Variants of a minibinder against a cyanobacterial LIC12192 family protein

The target was the sporadic carbohydrate cluster protein of the LIC12192 family, from Cyanophyceae.

Target sequence: MKVQKGWRGYIFSREIGGDFIPQRVQNIVIRNYAQTKGMLFLLSATEYYMDNCYMMLNALLEDLDSIAGIIFYSIKLLPPDAIHRKKIYTELLSKGCGLQFALEELAIFQENDIELIEDIIACKLLARDVTNTLSGTIAG

Starting binder sequence: MSEDERETQENKDNIERSIDAGDDALAREAVANLLRVIGEEPIPELVEAVFDYLQQRARERAQ

Computed backbone of the complex, before any changes:
Amino acid sequence: MKVQKGWRGYIFSREIGGDFIPQRVQNIVIRNYAQTKGMLFLLSATEYYMDNCYMMLNALLEDLDSIAGIIFYSIKLLPPDAIHRKKIYTELLSKGCGLQFALEELAIFQENDIELIEDIIACKLLARDVTNTLSGTIAG
Amino acid sequence: MSEDERETQENKDNIERSIDAGDDALAREAVANLLRVIGEEPIPELVEAVFDYLQQRARERAQ
Repeated sequence: MKVQKGWRGYIFSREIGGDFIPQRVQNIVIRNYAQTKGMLFLLSATEYYMDNCYMMLNALLEDLDSIAGIIFYSIKLLPPDAIHRKKIYTELLSKGCGLQFALEELAIFQENDIELIEDIIACKLLARDVTNTLSGTIAG
Repeated sequence: MSEDERETQENKDNIERSIDAGDDALAREAVANLLRVIGEEPIPELVEAVFDYLQQRARERAQ
């Protein structure tokens, strides 16, 4: 008899994209996403408040054998550094685990999914950079 | 795969085909569609930046 592996949630206690999102709200979003997809949802890990801290994410990555993957509240919870993100993807995929983003409804289950997700991230960063450049130019 | 993911991939494929065909106007239209799907406003400056980015990514894959 097989036991279905569950999905751990990952949420922030700090700001997300400059906004404070209550942890209760983040968990509601993840639970609804998992329920809609028919996934067994496990308890979430909450990251520490300190900027650029990923200790709780690293703890999840150290125990992947027992789970199917991790559901982030949002793609915005990923580290800003691309090398760091690649390491996260590689660790998950090497264990046969998935990575999902509940707010955006995006997922990584295989290497080809990484390219798409990274292109979306790049496009959104370019959008922010273009907006900032136009604002700075006008201010002159 | 969600519908947004499928549409995003289709727009990426269209952009690449347009670049390969040398049809820059069609490629830029496809970039604008991609941006709309991912929730970004396709102003001309952004369309150009994304076009350059994806063209560079295509060159890197050919290496």

All structures and binding effects described here were computed rather than measured, and they may be mistaken.

The first design combined E5→Q in the binder's first helix with R57→K in its third, and was predicted to bind far more tightly than the start. Q5 kept the glutamate's contact with target L106 and its hydrogen bond to the backbone of A107, and also reached target L116, as did binder Q9. K57 formed the same salt bridges to target E115 and D119 as the arginine had. A neutral amide may suit the leucine surface better than a carboxylate, although neither substitution was tested alone. This design became the current lead.

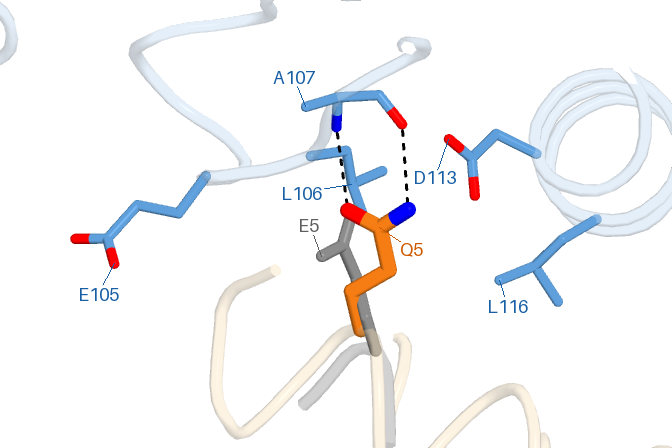
Binder E5→Q near target L106, A107 and L116, with the old side chain in gray, the new one in orange and target residues in blue. Only one of the repeated predictions is pictured each time, with dashes for its possible hydrogen bonds; the text follows the consensus of the predictions, so the two can differ.

Pairing D13→S with I38→L left predicted affinity about the same, and the current lead was kept. Binder position 13 had no lasting contact with the target in either form. In the second helix, L38 preserved the isoleucine's contact with target I120 and its backbone hydrogen bond to K124, while adding a contact with C123. The site appeared to accept another aliphatic residue of the same size.

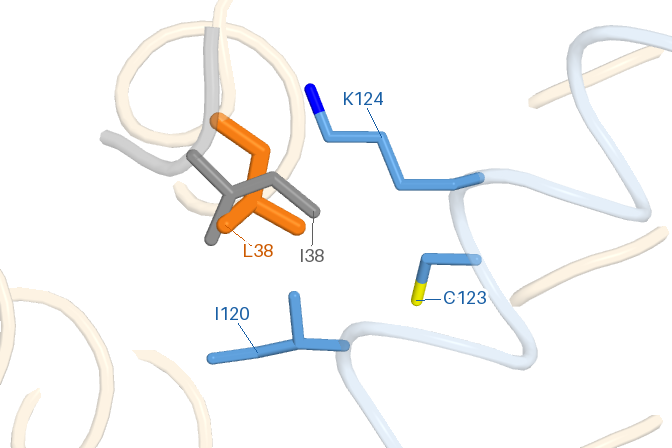
Binder I38→L beside target I120, C123 and K124.

T8→L, in the first helix, was computed to be neutral and was not adopted. Threonine had rested against target L116 and I120, whereas leucine met only L116. The larger, more hydrophobic side chain thus found no new partner on this nonpolar patch.

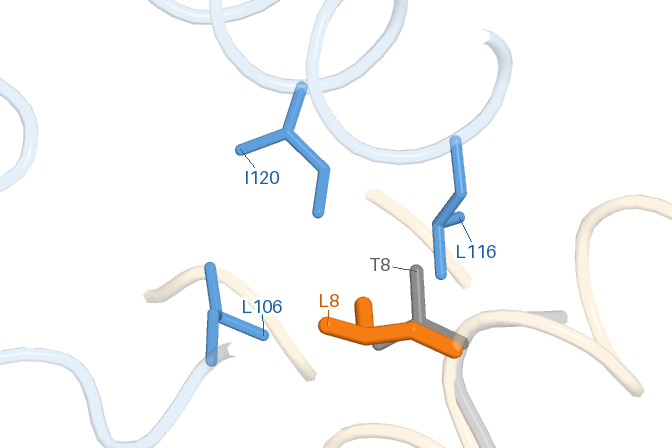
Binder T8→L with target L106, L116 and I120.

At the neighboring position, Q9→R made no appreciable difference to predicted binding. Arginine retained the glutamine's contact with target L116 and added a salt bridge to D113. An ion pair often returns little more than the cost of taking its charges partly out of water, which may have applied here. The current lead kept Q9.

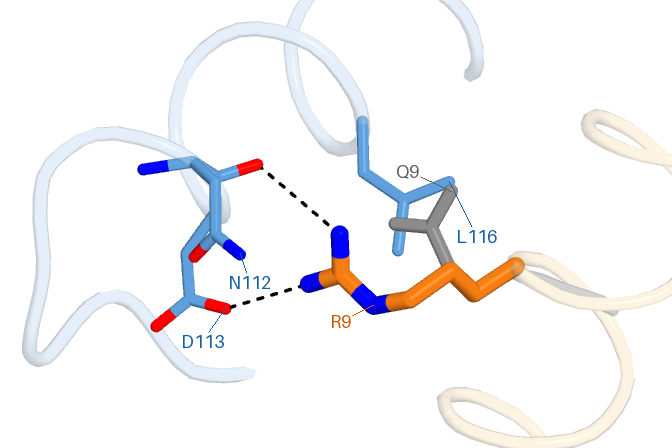
Binder Q9→R near target N112, D113 and L116.

E40→W, in the loop between the binder's second and third helices, was predicted to destabilize the complex and was dropped. Glutamate had lain against target K124 and A127 and formed a salt bridge with the lysine. Tryptophan touched only A127, so the penalty plausibly came from losing hold of K124 altogether.

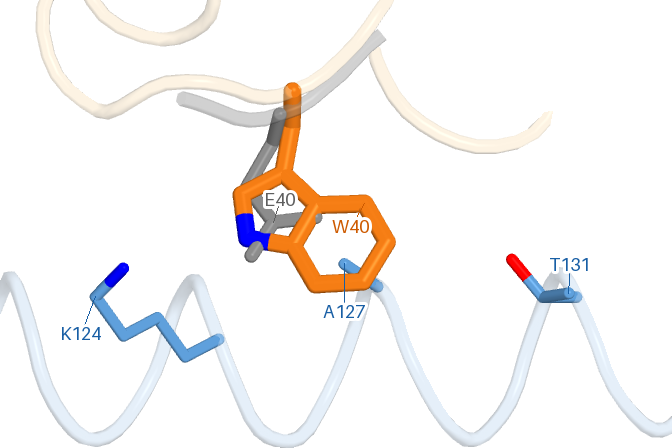
Binder E40→W with target K124, A127 and T131.

The design carrying E16→R and E40→Q was a far poorer predicted binder than the current lead. In the first helix, E16 had sat close to the like charge of target E115, and arginine removed that repulsion without finding a stable partner. Binder Q40, like the tryptophan, kept target A127 but lost both the packing and the salt bridge with K124. This again suggested a role for the lysine, though R16 may have shared in the loss.

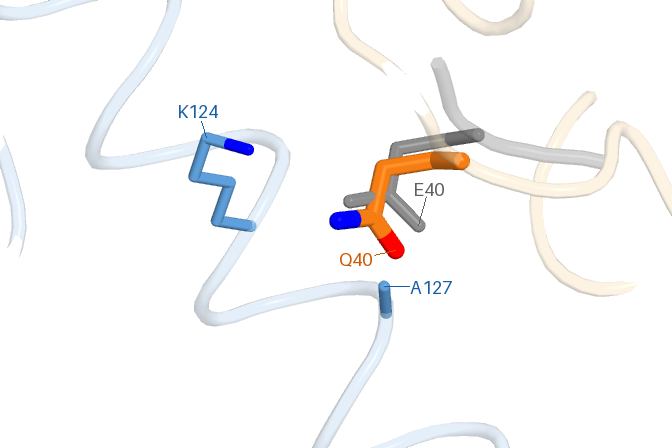
Binder E40→Q beside target K124 and A127.

With L46→H alone, in the third helix, predicted affinity was much lower. Leucine had made nonpolar contacts with target L126 and A127. Histidine lay against A127 and V130 instead and formed a hydrogen bond to the A127 backbone. That bond was probably poor compensation for placing a polar ring on a hydrophobic stretch of the target helix, and L46 was retained.

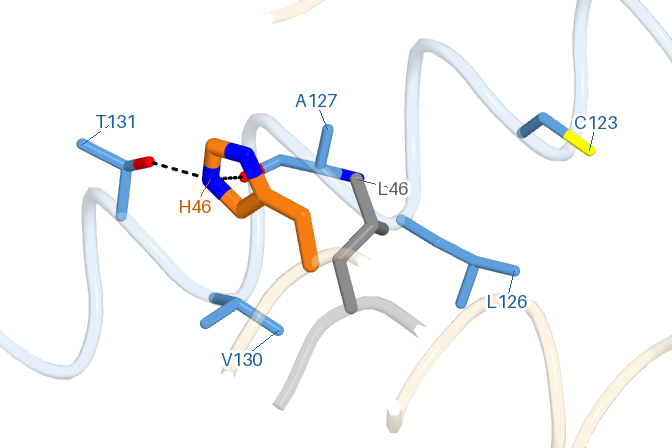
Binder L46→H among target L126, A127 and V130.

Two methionines, introduced as I38→M and L46→M, were computed to be unfavorable and were not kept. M38 maintained the interactions with target I120 and K124 and added C123, while M46 kept target A127 and exchanged L126 for V130. Elsewhere, the salt bridges from binder E40 to target K124 and from binder K57 to target E115 disappeared. Those losses, or the cost of ordering two flexible side chains, could have accounted for the result.

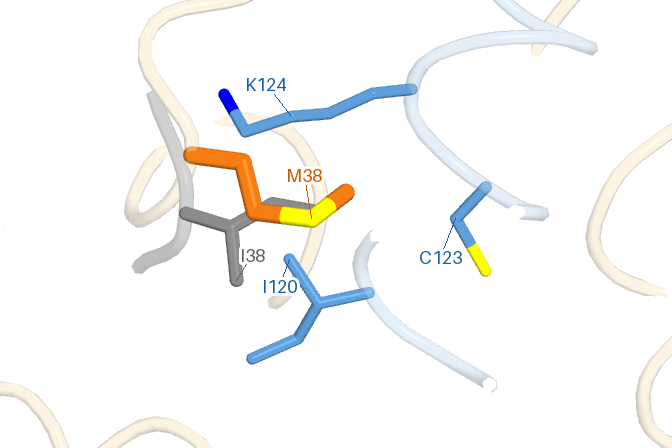
Binder I38→M with target I120, C123 and K124.

The combination of K12→A and E40→F was predicted to bind far more weakly. In the current lead, K12 on the first helix formed salt bridges to target E115 and D119, and E40 formed one to target K124. With both charges removed, the binder could not be placed reliably on the target, so no new contacts could be read. Losing ion pairs at two separate sites was a possible cause, but their shares remained unknown.

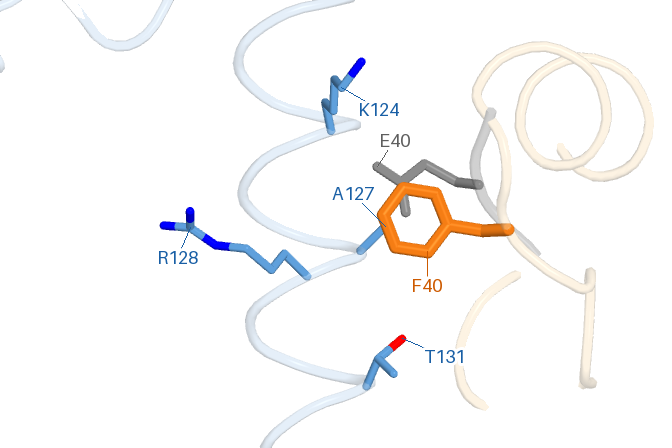
Binder E40→F near target K124, A127, R128 and T131.

L34→E together with L46→P was predicted to destabilize the complex severely. L34 in the second helix had only grazed target C123, and glutamate made no persistent contact. P46 touched target A127 and V130 but not L126, and binder K12 lost its salt bridge to target E115. Proline lacks the amide hydrogen used in helical bonding, and a charge in place of leucine can disturb a helical bundle, so either substitution may have strained the binder's own fold. Neither was carried forward.

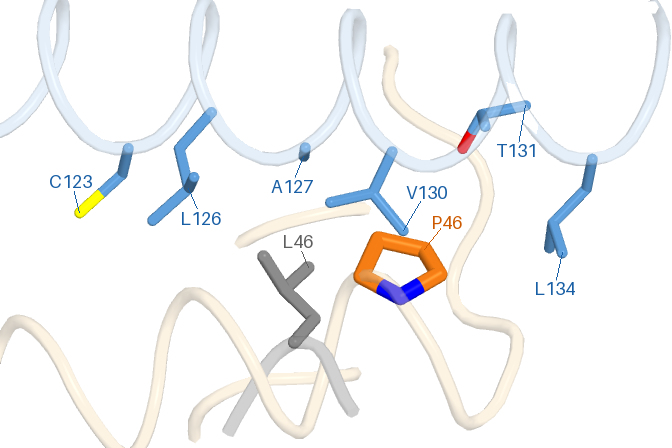
Binder L46→P with target L126, A127 and V130.

D4→I, near the start of the first helix, gave a better predicted binder. Aspartate had made no regular contact with the target, whereas isoleucine settled against target E105. The substitution probably helped by removing a negative charge near that glutamate and offering a nonpolar surface to its methylene groups. The gain came even though binder Q5 lost contact with target L116 and binder K12 lost its packing against target E115. This design became the current lead.

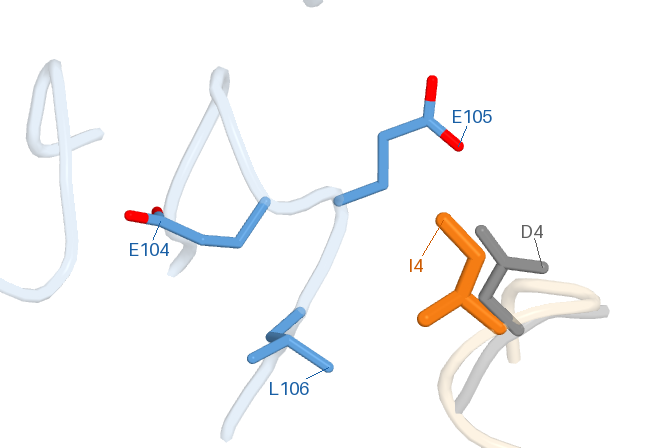
Binder D4→I beside target E104, E105 and L106.

When Q5→W and V50→W were made together, predicted affinity fell far below that of the new lead. W5 spread over target L106, A107, D113 and L116 but gave up the hydrogen bond to the A107 backbone. In the third helix, W50 kept the valine's contact with target C123 and added packing and a hydrogen bond at D119, the latter to its backbone. Binder E40 meanwhile stopped lying against target K124 and A127, which suggested that the bulky rings made their contacts at the expense of the fit elsewhere.

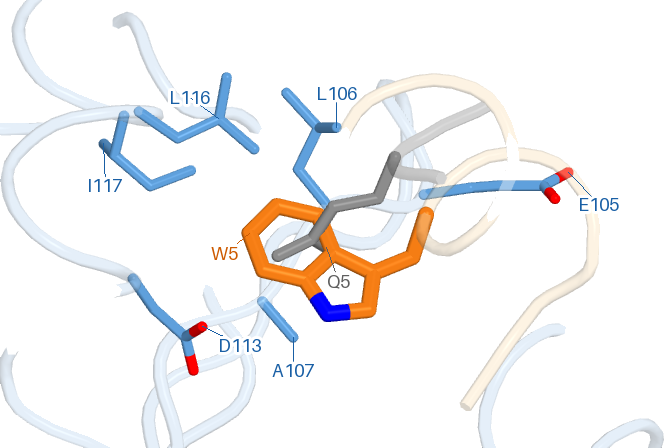
Binder Q5→W with target L106, A107, D113 and L116.

A design with I38→F and I43→Y was computed to be strongly unfavorable. F38 touched target I120 and C123 and retained the backbone hydrogen bond to K124. In the binder's loop, I43 had rested on target V130, while tyrosine merely brushed T131. Contacts also shifted at the binder's amino end, where S2 and I4 lost their packing against target E105 and T8 lost target I120. One or both rings may have altered how the binder was seated.

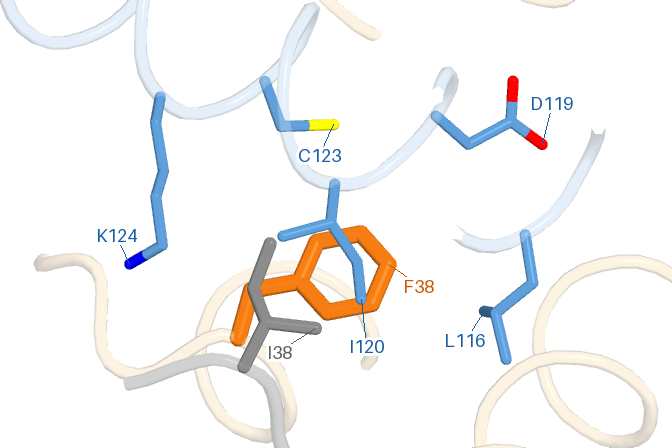
Binder I38→F among target L116, D119, I120, C123 and K124.

I38→F was then paired with D13→R, and this design was predicted to bind much more weakly than the current lead. Binder position 13 again stayed clear of the target, while F38 made the same contacts as before and the same losses appeared at binder S2, I4 and T8. Phenylalanine was never tested alone, but the repeated pattern made it the likely cause. Since leucine had reached the same target residues without penalty, the bulk or shape of the ring was the probable difficulty.

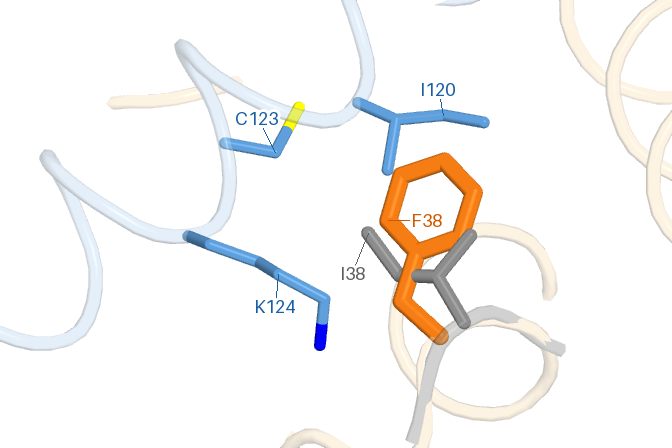
Binder I38→F beside target I120, C123 and K124.

Predicted affinity was essentially unchanged by L54→F in the third helix. Leucine had only skimmed target D119, and phenylalanine made fuller contact with it. Binder Q5 and K12 gained contacts with target L116, but binder R61 lost its salt bridge to target E115. These effects may have offset one another, and the substitution was not retained.

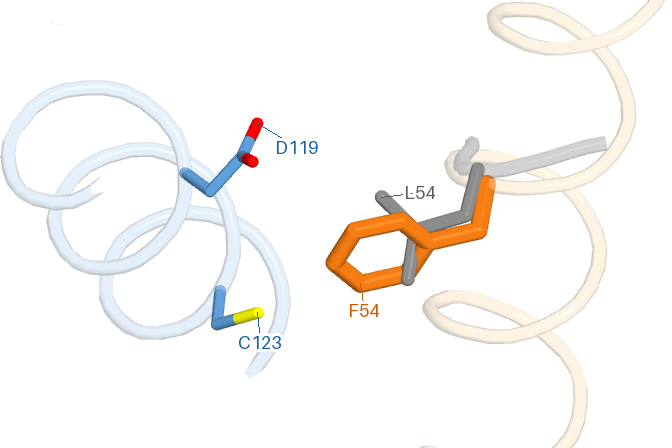
Binder L54→F near target D119 and C123.

The pair T8→A and L54→N was predicted to stabilize the complex. A8 kept the threonine's contact with target L116 but not I120, and N54 remained at the fringe of target D119. Binder Q5 and K12 both gained contact with target L116, perhaps because alanine left more room. Binder E16 was no longer close to the like charge of target E115, although K12 and K57 lost their salt bridges to that residue. These mixed changes did not clearly explain the gain or assign it to either substitution. Both were carried forward in the current lead.

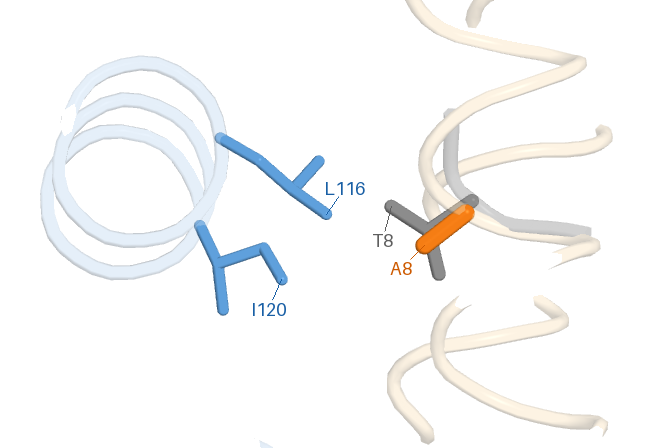
Binder T8→A with target L116 and I120.

A design combining E40→I and L46→I was predicted to bind about as tightly as that lead, which stayed in place. I40 could form no salt bridge, but lay against target C123, K124 and A127. I46 kept target A127 and traded L126 for V130. Binder Q9 gained a hydrogen bond to target N112, while binder I38 lost its backbone bond to target K124. Histidine, methionine and proline had made the same trade at position 46, so the character of the side chain seemed to matter more than the contact with L126 itself.

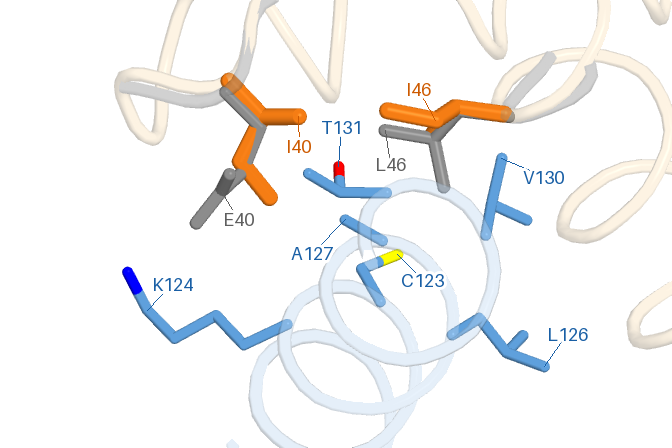
Binder E40→I and L46→I along target C123, K124, L126, A127 and V130.

The charge reversal E45→R, early in the third helix, had little computed effect and was not kept. Glutamate had touched target L134, and arginine touched V130 instead. Both partners were nonpolar and neither side chain formed a salt bridge, which may explain the indifference to charge.

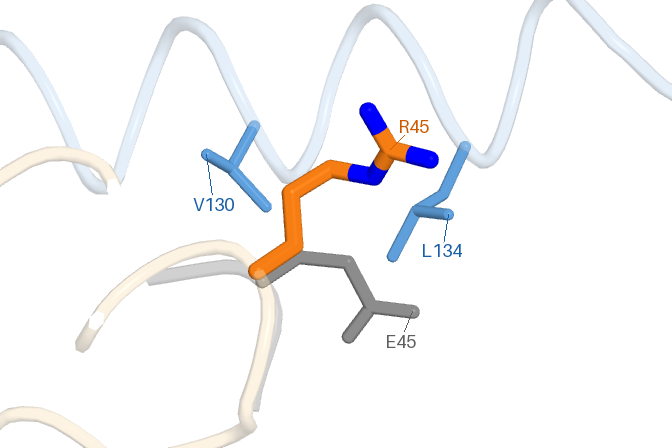
Binder E45→R near target V130 and L134.

E40→Y produced neither a better nor a poorer predicted binder, and the current lead stood. Tyrosine stayed against target K124 and A127, although the salt bridge was lost, as was the backbone hydrogen bond from binder I38 to K124. Like isoleucine, and unlike tryptophan or glutamine, it preserved packing against the lysine. That packing may therefore have mattered more than the charge, with the caution that tryptophan and glutamine were tested on an earlier lead.

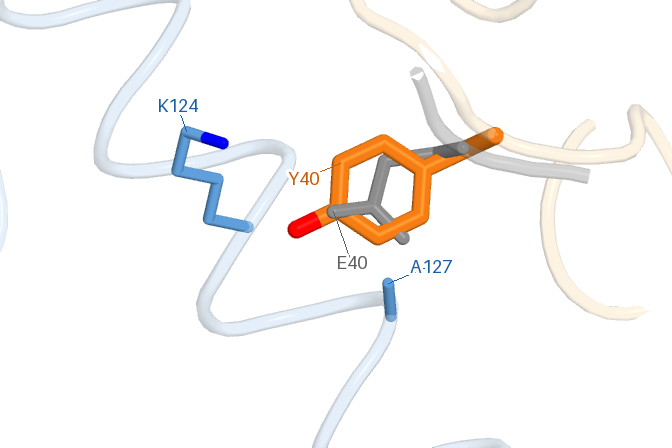
Binder E40→Y beside target K124 and A127.

The best design overall carried D4→I, E5→Q, T8→A, L54→N and R57→K. It was predicted to bind far more tightly than the start, and its interface was modelled with confidence.

Final binder sequence: MSEIQREAQENKDNIERSIDAGDDALAREAVANLLRVIGEEPIPELVEAVFDYNQQKARERAQ

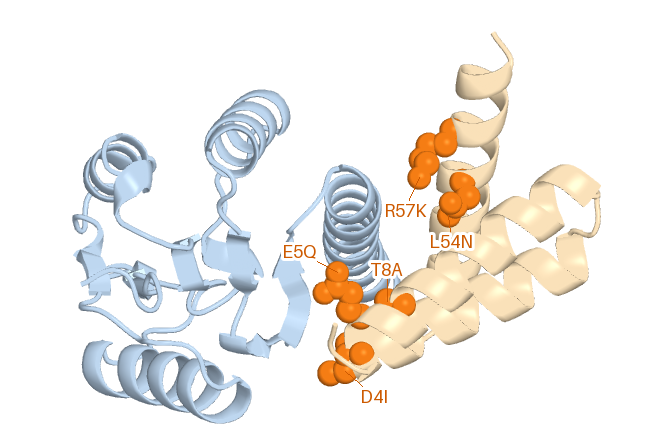
The whole final complex, with the target in pale blue, the binder in pale orange and the side chains that differ from the start as orange spheres.

Taken together, the predictions favored a binder that engaged both the target strand at E105 to A107 and the helical surface from E115 to L134. At the strand, they preferred a nonpolar residue to an acid at binder position 4, and the best designs had a neutral glutamine at position 5, hydrogen bonded to the backbone of target A107. A small residue at binder position 8 sufficed beside target L116. Target D119 was met by the positive charges of binder K12 and K57 and by a hydrogen bond from Y53, which was never varied.

Along the nonpolar face formed by target I120, C123, L126 and A127, the predictions favored moderately sized aliphatic residues: isoleucine or leucine at binder positions 38 and 46, and valine at 50. Binder position 40 accepted glutamate, isoleucine or tyrosine, each of which lay against target K124. The predictions argued against histidine at 46 and tryptophan at 40. With less certainty, because the substitutions came in pairs, they also disfavored aromatic rings at 5, 38 and 50, methionines at 38 and 46, proline at 46, and removing the charges of K12 and E40 together. An added contact, hydrogen bond or salt bridge was not in itself a sign of higher predicted affinity.